# Arginine and Nonpolar Surface: A Minibinder Interface on a DUF5615 Domain Protein

## The target site and its chemical problem

A binder for this site faces two demands at once. It must cover nonpolar patches, and it must do so among many arginines, whose positive charges repel like charges and are costly to bury without a partner. The target is a DUF5615 domain-containing protein from an Armatimonadota bacterium, and the binder is a single chain of 69 residues.

Target sequence: MQILADHCVPVATIEALRAAGLTVHRLADVAGASMADARVAELAASRGWLLLTADRDFRLGVTYHRRQHPGVVLLRDVQTHRDAVHRRLVRLLRRPPKRLASGIAVVDRRSCRLTRTG

Starting design: QPPDYSRFTEEALARLFNRYLDGEISAREAARILKRWFRQNPGSAEAQEEILSLLSFFRRGQIRFYRRQ

A model of the two together, with the target as the first chain:
């Protein structure tokens, strides 16, 4: 599995995922300048990469209900509860459930919640 | 007190959907807000299609806890 981390994902989160053996691409490294949320979602889908973001206002309308996609993970509480969120995130992505494809997972300090679009 | 969704914007839509994903509102509550929005704030044709598409999603979607350790 390959992961696209957008600009709001902390460097420590990217490092934790890489330490767990996951391939993480930083948006800045593949796209350079800032990019609208729809373009980011299109990039991730075209590459077959799961999208990882910590943006609470991410425009999910462009990522989940209009297209098939490898999955989206939304991080909550990652700046205040880093270790708990990192453990849940790593657990999710090392052995992702099939429902994560074309789905949205929300990972916070207490839970991982999954919804499917299709 | 519920947020004021008297006017459609992409920011308001993102906030509504994130409240649903966070479990703060049910799918039924989200659909009710979107229906009112559709009637009160026509916006662009693209915005109206987005609202209708999300209404369809809320009828089908359910949040499930992932319990894999």

On the target, Phe58, Val62, Leu92, Val106 and Leu114 offer nonpolar surface. Arg59, Arg66, Arg91, Arg99, Arg113 and Arg116 surround it with positive charge, and His65 adds an aromatic ring that can also form hydrogen bonds. The structures and the binding effects below are all computed, not measured; they are plausible, but they remain predictions.

The starting design has no confidently modelled position on the target. Its contacts therefore cannot be read residue by residue, and the first comparisons rest on outcome alone. Each design is compared with the working design, meaning the best one so far.

## Helix 3, helix 1 and the C-terminal loop

The first design places aspartate in place of Glu50, on the binder's helix 3. The old glutamate has no contact that can be trusted. The mutation is expected to reduce affinity, and the starting sequence stays as the working design. Aspartate keeps the negative charge on a shorter side chain, so reach may matter here, but no reliable contact supports that reading.

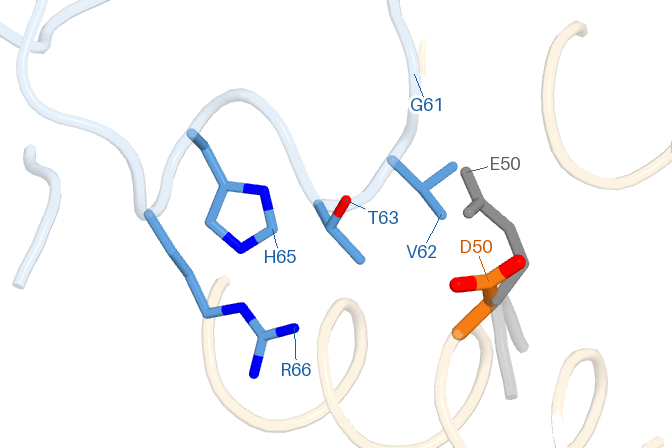
Aspartate in place of the binder's Glu50, shown in orange over the old side chain in gray, with target residues Gly61, Val62, His65 and Arg66 in blue. Throughout, dashed lines are the polar contacts of just the one model drawn; the text follows the consensus of the predictions, so the two can differ.

Next come two mutations together: alanine in place of Phe57, near the end of helix 3, and tyrosine in place of Arg64, in the loop that follows. Neither old residue has a dependable contact. Predicted binding is reduced, and the pair is set aside. Alanine removes a large aromatic side chain and tyrosine removes a positive charge, but the two effects cannot be separated.

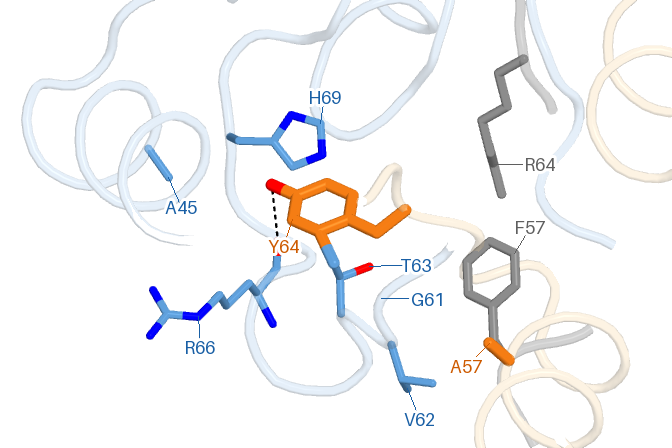
Alanine in place of Phe57 and tyrosine in place of Arg64, with the old binder laid onto the new pose and target residues Val62, Arg66 and His69 drawn.

Another pair joins helix 1 to helix 3, with asparagine in place of Leu21 and tyrosine in place of Phe57. Contacts for both old residues remain uncertain. The modelled interface deteriorates, so the starting sequence is kept. Asparagine is polar where leucine is nonpolar, which could be a cost, though the tyrosine may contribute as well.

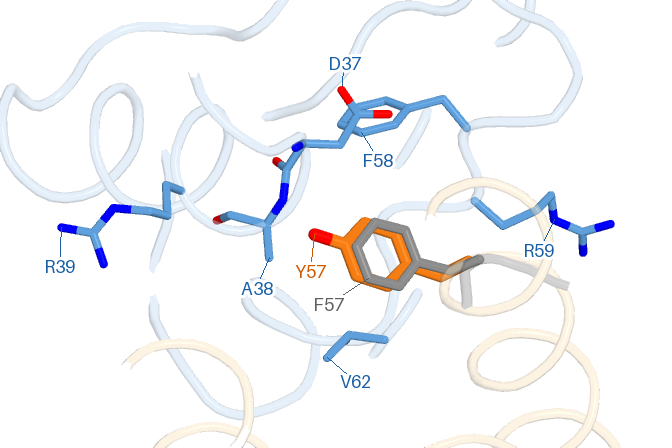
Tyrosine in place of Phe57, with the old binder laid onto the new pose and target residues Phe58, Arg59 and Val62 among those drawn.

Position 50 returns with alanine in place of Glu50, alone. This removes both the charge and most of the side chain. Predicted binding is unchanged, and the working design stays as it is. The original glutamate therefore seems to contribute little in this context, although the position of the binder is still too uncertain to show why.

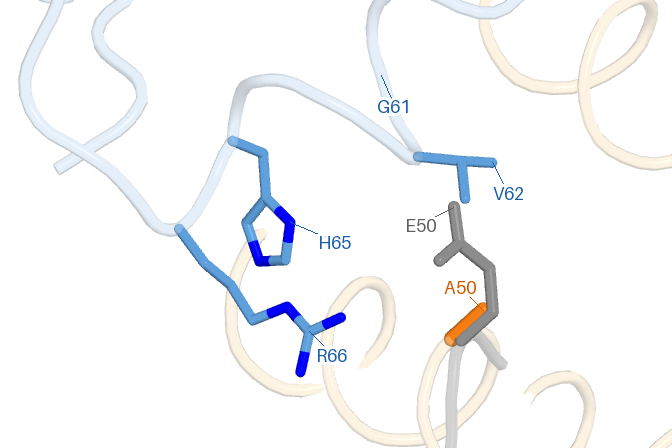
Alanine in place of Glu50, with target residues Gly61, Val62, His65 and Arg66.

The following design combines valine in place of Leu21 with lysine in place of Tyr66, a loop residue. Again the old contacts are not resolved with confidence. A predicted loss follows, and neither mutation is kept. Lysine brings positive charge to an arginine-rich site, which may be unfavorable, but the smaller valine could also be responsible.

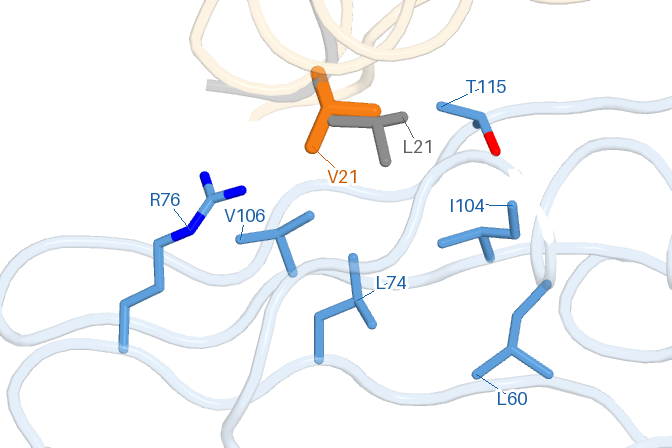
Valine in place of Leu21, with target residues Leu74, Arg76, Ile104, Val106 and Thr115 among those drawn.

Threonine in place of Phe57 is a single mutation that exchanges an aromatic ring for a small, partly polar side chain. Predicted binding is about the same, and Phe57 stays. With no trustworthy contacts before or after, the result cannot show whether the ring is useful in a well-placed interface.

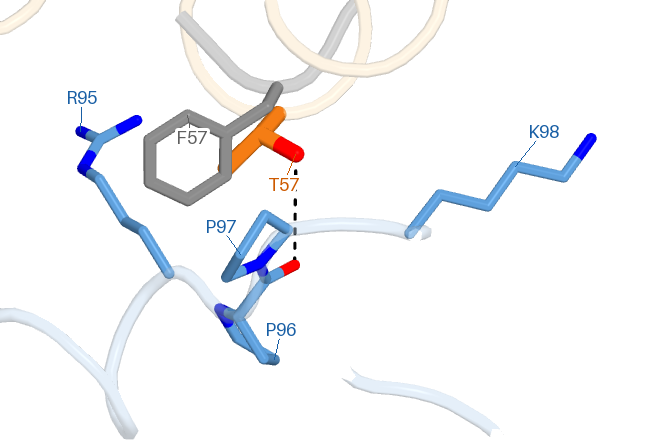
Threonine in place of Phe57, with the old binder laid onto the new pose and target residues Arg95, Pro96, Pro97 and Lys98.

Phenylalanine in place of Arg64 replaces a positive charge with an aromatic side chain in the loop. The model shows no measurable preference between the two: predicted binding is unchanged, and the arginine is retained. No dependable contact explains the balance.

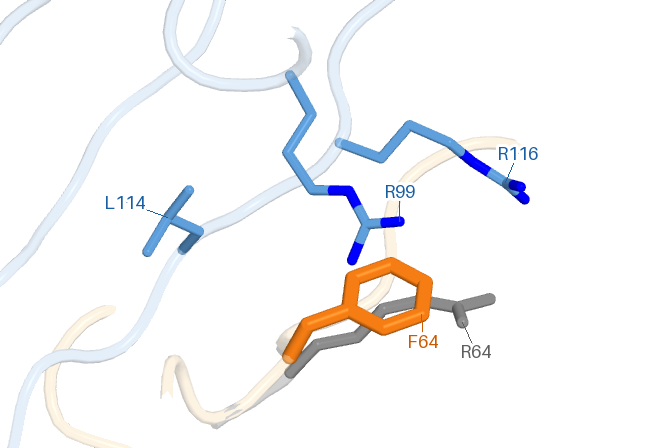
Phenylalanine in place of Arg64, with target residues Arg99, Leu114 and Arg116.

## Helix 1 beside Phe58 and Arg59

Attention moves to the start of helix 1, with glutamine in place of Glu10. The glutamate has no reliably placed contact. This mutation is predicted to boost binding, and Gln10 enters the working design. The new side chain sits lightly against the target's Phe58 and Arg59. Such slight contact does not explain the gain, especially as a negative charge might have been expected to suit Arg59.

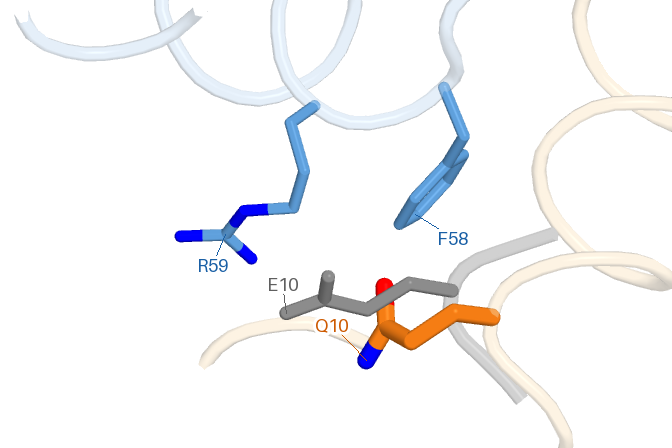
Glutamine in place of Glu10, with target residues Phe58 and Arg59.

One design then restores glutamate in place of Gln10 and adds threonine in place of Gln62, in the C-terminal loop. Gln10 has its light contact with Phe58 and Arg59, while Gln62 grazes Leu114, Thr115 and Arg116. Binding is predicted to diminish, and the working design keeps both glutamines. Confidence in the modelled position is lost again. The return to glutamate may be enough to cause this, since it undoes the previous gain; the part played by threonine is not isolated.

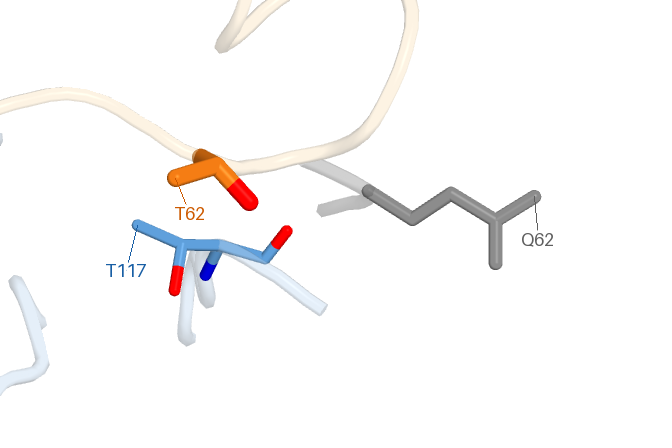
Threonine in place of Gln62, laid onto the earlier design's pose, with target residue Thr117.

## Helix 3 against His65

Here glutamate replaces Leu54 and phenylalanine replaces Gln62. Leu54 packs against Phe58 and His65, and Gln62 has only its light contacts with Leu114, Thr115 and Arg116. The predicted loss is large, and both mutations are dropped. No confident interface remains. A charged side chain in place of a nonpolar one beside Phe58 is a likely contributor, but the phenylalanine was introduced at the same time.

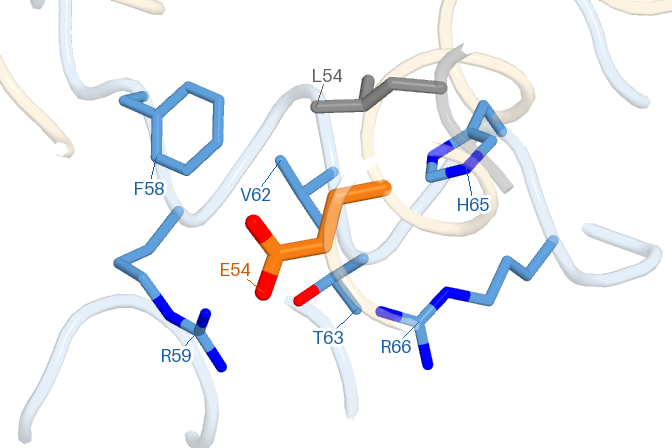
Glutamate in place of Leu54, laid onto the earlier design's pose, with target residues Phe58, Val62, His65 and Arg66 among those drawn.

## The C-terminal loop along Arg91 and Arg113

Two loop mutations come next: glutamate in place of Phe65 and proline in place of Arg68. Phe65 packs on Ser111 and Arg113, while Arg68 lies against Arg91, close to its like charge. The modelled interface improves, and both mutations join the working design. Glu65 touches Ser111, Cys112 and Arg113 lightly, and Pro68 packs on Arg91 and Leu92. Elsewhere, Arg60 gains contact with Gly118 and Ile63 with Leu114, while Glu50, Ser53 and Phe57 lose contacts with Val62, His65 and Thr117. Less positive charge beside the target's arginines plausibly helps, though the two mutations share the credit.

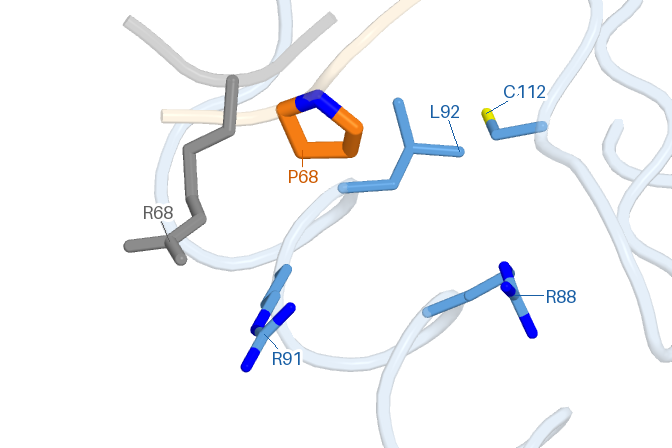
Proline in place of Arg68, with target residues Arg88, Arg91, Leu92 and Cys112.

Aspartate in place of Glu65 tests a shorter acid at the same loop position. The glutamate lightly touches Ser111, Cys112 and Arg113. Predicted binding is unchanged, and Glu65 remains. Aspartate keeps the same three contacts; Arg64 begins to pack on Arg116, while Arg60 loses Gly118. The shared negative charge near Arg113 may be why the two acids are interchangeable here.

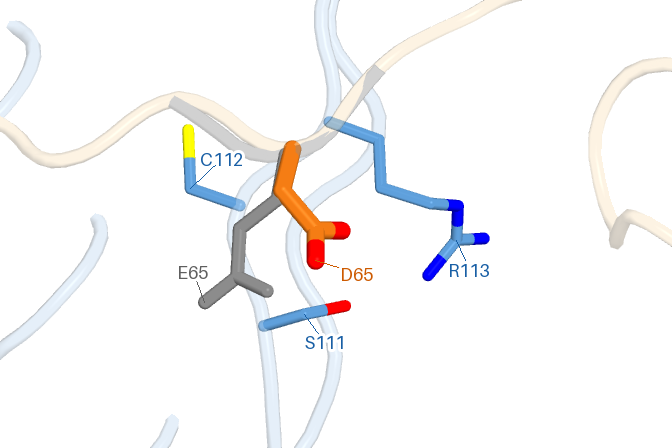
Aspartate in place of Glu65, with target residues Ser111, Cys112 and Arg113.

## Two helix faces and the loop near Arg116

A triple change places leucine in place of Ala14 on helix 1, phenylalanine in place of Leu54 on helix 3, and glutamate in place of Gln62 in the loop. None of the three old residues holds a steady contact with the target in the working design. A predicted gain results, and all three are carried forward. Leu14 packs on Asp57 and Arg59, Phe54 on Val62 and His65, and Glu62 lightly meets Arg116. Ser53 also gains packing on His65. There are losses too: Gln10's hydrogen bond to Arg59, Asp22's salt bridge with Arg113, and Tyr66's packing on Leu114. The larger nonpolar side chains probably help by covering more surface, but no single mutation can be credited.

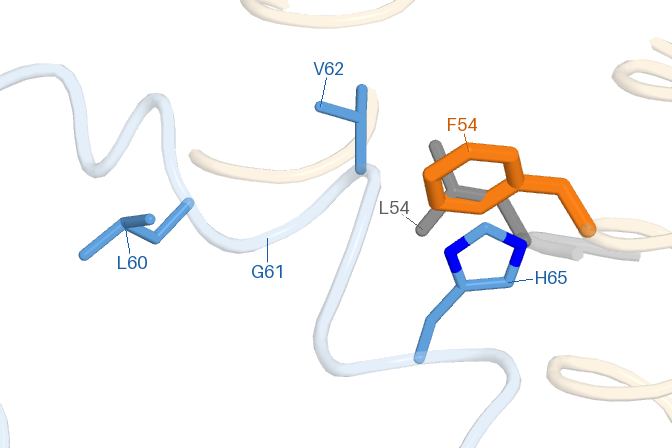
Phenylalanine in place of Leu54, with target residues Leu60, Gly61, Val62 and His65.

Glutamate in place of Arg64 reverses a charge in the loop. Arg64 forms a backbone-to-backbone hydrogen bond with Leu114 and lies near the like charge of Arg116. Predicted binding is unchanged, so Arg64 stays. Glu64 keeps the backbone bond, forms salt bridges with Arg99 and Arg116, and packs on Arg116; Arg60 also packs there. Opposite charges explain the salt bridges, but the contacts do not show why they bring no predicted benefit.

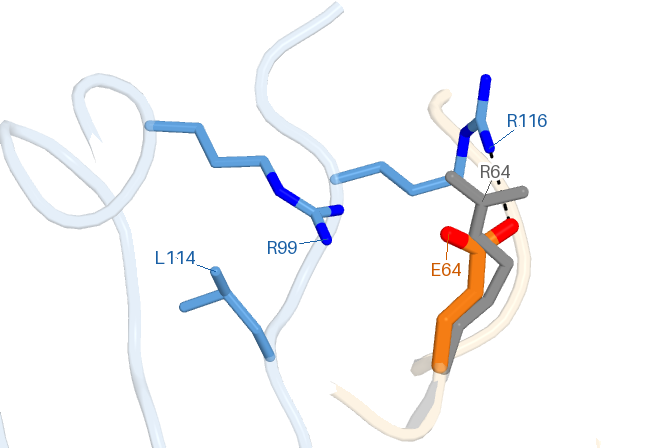
Glutamate in place of Arg64, with target residues Arg99, Leu114 and Arg116.

The same glutamate then appears with two lysines, one in place of Phe54 and one in place of Arg60. Phe54 packs on Val62 and His65, Arg60 on Thr117 and Gly118, and Arg64 has its backbone bond to Leu114. Together the three mutations are expected to reduce affinity severely, and all are rejected. The confident interface disappears. Because Glu64 alone leaves the prediction level, the lysines, or the combination, are the likelier cause; a charged side chain suits the nonpolar surface of Val62 poorly.

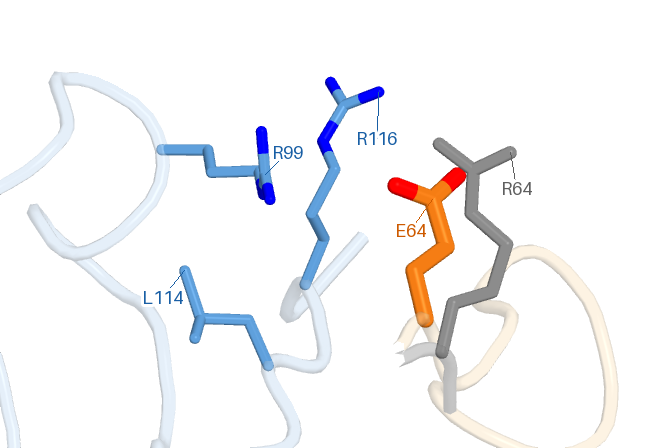
Glutamate in place of Arg64 in the triple mutant, with target residues Arg99, Leu114 and Arg116.

Leucine in place of Glu50 revisits helix 3 now that the binder is confidently placed. The glutamate only lightly touches Val62 and Arg66. This single mutation is predicted to boost binding, and Leu50 enters the working design. Leucine keeps those light contacts and adds one with His65. Arg60 gains packing on Arg116, while Phe54 loses Val62. A nonpolar side chain probably suits Val62 better than a charged one.

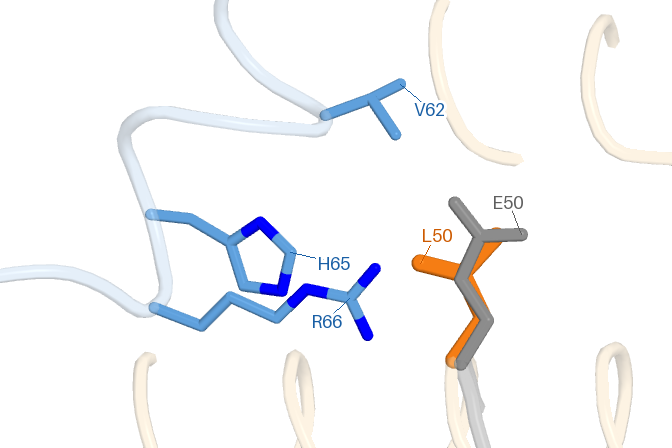
Leucine in place of Glu50, with target residues Val62, His65 and Arg66.

## The loop beside Leu114, Arg116 and Cys112

With Leu50 present, glutamate again takes the place of Arg64. The arginine still shares a backbone-to-backbone hydrogen bond with Leu114 and sits near Arg116. Predicted binding holds level, and the arginine is kept. Glu64 preserves the backbone bond, adds salt bridges with Arg99 and Arg116, and packs on Arg116, while Leu14 gains Val62. As before, the favorable pairing of charges has no visible effect on the predicted outcome.

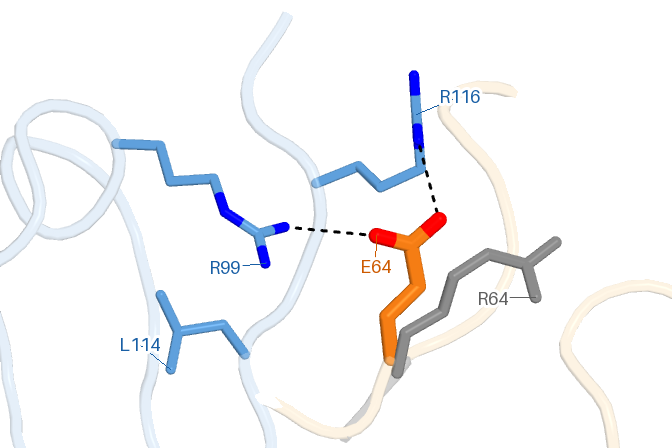
Glutamate in place of Arg64 in the design containing Leu50, with target residues Arg99, Leu114 and Arg116.

Another design puts isoleucine in place of Tyr20, on helix 1, and tryptophan in place of Tyr66, in the loop. Tyr20 lightly touches Thr115. Tyr66 packs on Leu92, Pro97 and Cys112 and shares a backbone-to-backbone hydrogen bond with Cys112. The modelled interface deteriorates sharply, and both tyrosines remain. Ile20 has no steady contact, whereas Trp66 keeps the old contacts and adds Leu114. Around them, Asn18 shifts its hydrogen bond from the backbone of Asp57 to that of Arg56, Asp22 forms a salt bridge with Arg56, and Leu21 and Ser53 lose Phe58 and Arg66. These changes do not account for so large a loss, nor do they show which mutation causes it.

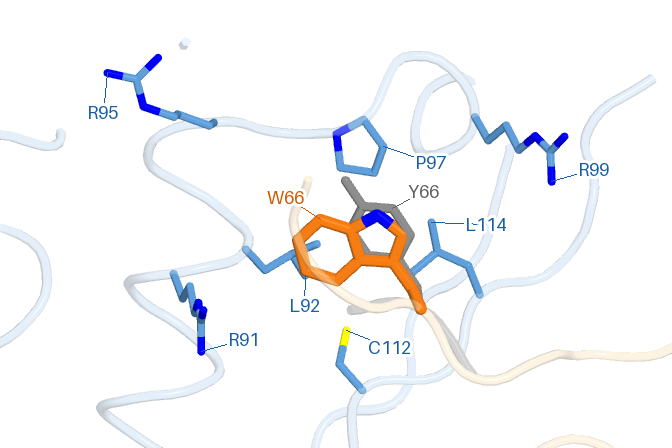
Tryptophan in place of Tyr66, with target residues Leu92, Pro97, Cys112 and Leu114 among those drawn.

Lysine in place of Arg60 is next paired with glutamate in place of Arg64. Arg60 uses its backbone to hydrogen-bond to Arg116 and packs on Arg116 and Thr117; Arg64 has the contacts described above. There is no predicted change, and both arginines stay. Lys60 retains all of Arg60's contacts, and Glu64 again forms salt bridges with Arg99 and Arg116. Lysine's matching charge and similar length may explain why it is tolerated. This also makes Lys54 the leading suspect in the failed triple mutant, although that design lacked Leu50.

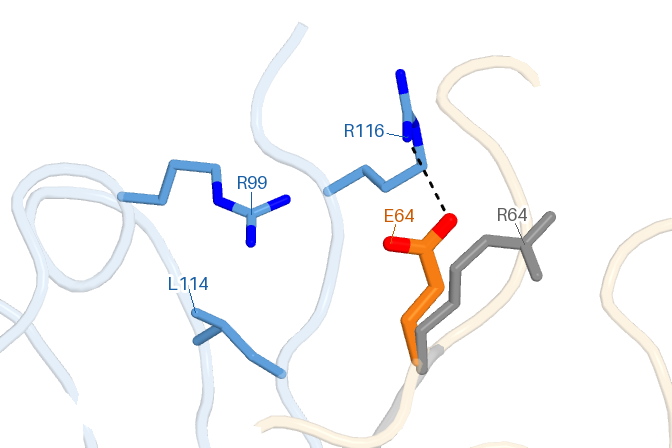
Glutamate in place of Arg64, paired with lysine at position 60, with target residues Arg99, Leu114 and Arg116.

## The assembled interface

The best design overall is the one that gained Leu50. It also carries Gln10, Leu14, Phe54, Glu62, Glu65 and Pro68, and it is predicted to bind far better than the starting sequence.

Best design: QPPDYSRFTQEALLRLFNRYLDGEISAREAARILKRWFRQNPGSAEAQELILSFLSFFRRGEIREYRPQ

Its modelled interface is confident. On helix 1, Phe17 packs on Phe58, Gly61 and Ile104, and Leu21 on Phe58 and Val106. Asn18 hydrogen-bonds to Arg76 and to the backbone of Asp57, while Asp22 forms a salt bridge with Arg76. On helix 3, Ser53 hydrogen-bonds to His65, Phe54 packs on His65, and Phe57 packs on His65 and Thr115. In the loop, Ile63 covers Arg113, Leu114 and Thr115, and Pro68 packs on Arg91, Leu92 and Cys112.

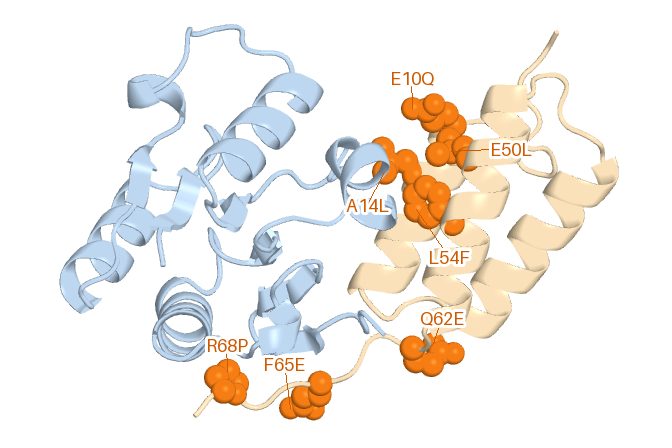
The whole complex, with the target in pale blue, the binder in pale orange, and the side chains that differ from the starting design as orange spheres.

## What this target wants from a binder

The predictions favor a nonpolar core on both helices. Phe17 and Leu21 cover Phe58 and its neighbors, and the replacements tried at position 21 coincide with losses, though always beside a second mutation. Position 54 appears to need a nonpolar side chain facing Val62 and His65: phenylalanine belongs to an improved design, while glutamate and lysine each appear in a large predicted loss. Position 50 gives the clearest lesson, because its mutations were made singly. Leucine is favored over glutamate in the well-placed complex; earlier, alanine made no difference and aspartate was worse.

Polar groups have narrower roles. Asn18 and Asp22 answer Arg76, and an acid at position 65 sits acceptably near Arg113, whether glutamate or aspartate. At position 64, arginine and glutamate are predicted to be equivalent, so a new salt bridge should not be assumed to add affinity. Position 60 accepts lysine when paired with Glu64. Position 10 favors glutamine over glutamate for reasons the contacts leave open.

In the loop, Tyr66 is best kept, since both designs that replace it are predicted to be worse, although neither isolates its role. Proline at position 68 suits the surface of Arg91 and Leu92 in a design that improved alongside Glu65. The main things to avoid are charged side chains facing Val62 and His65 from position 54, and extra positive charge near the target's arginines where nothing offsets it.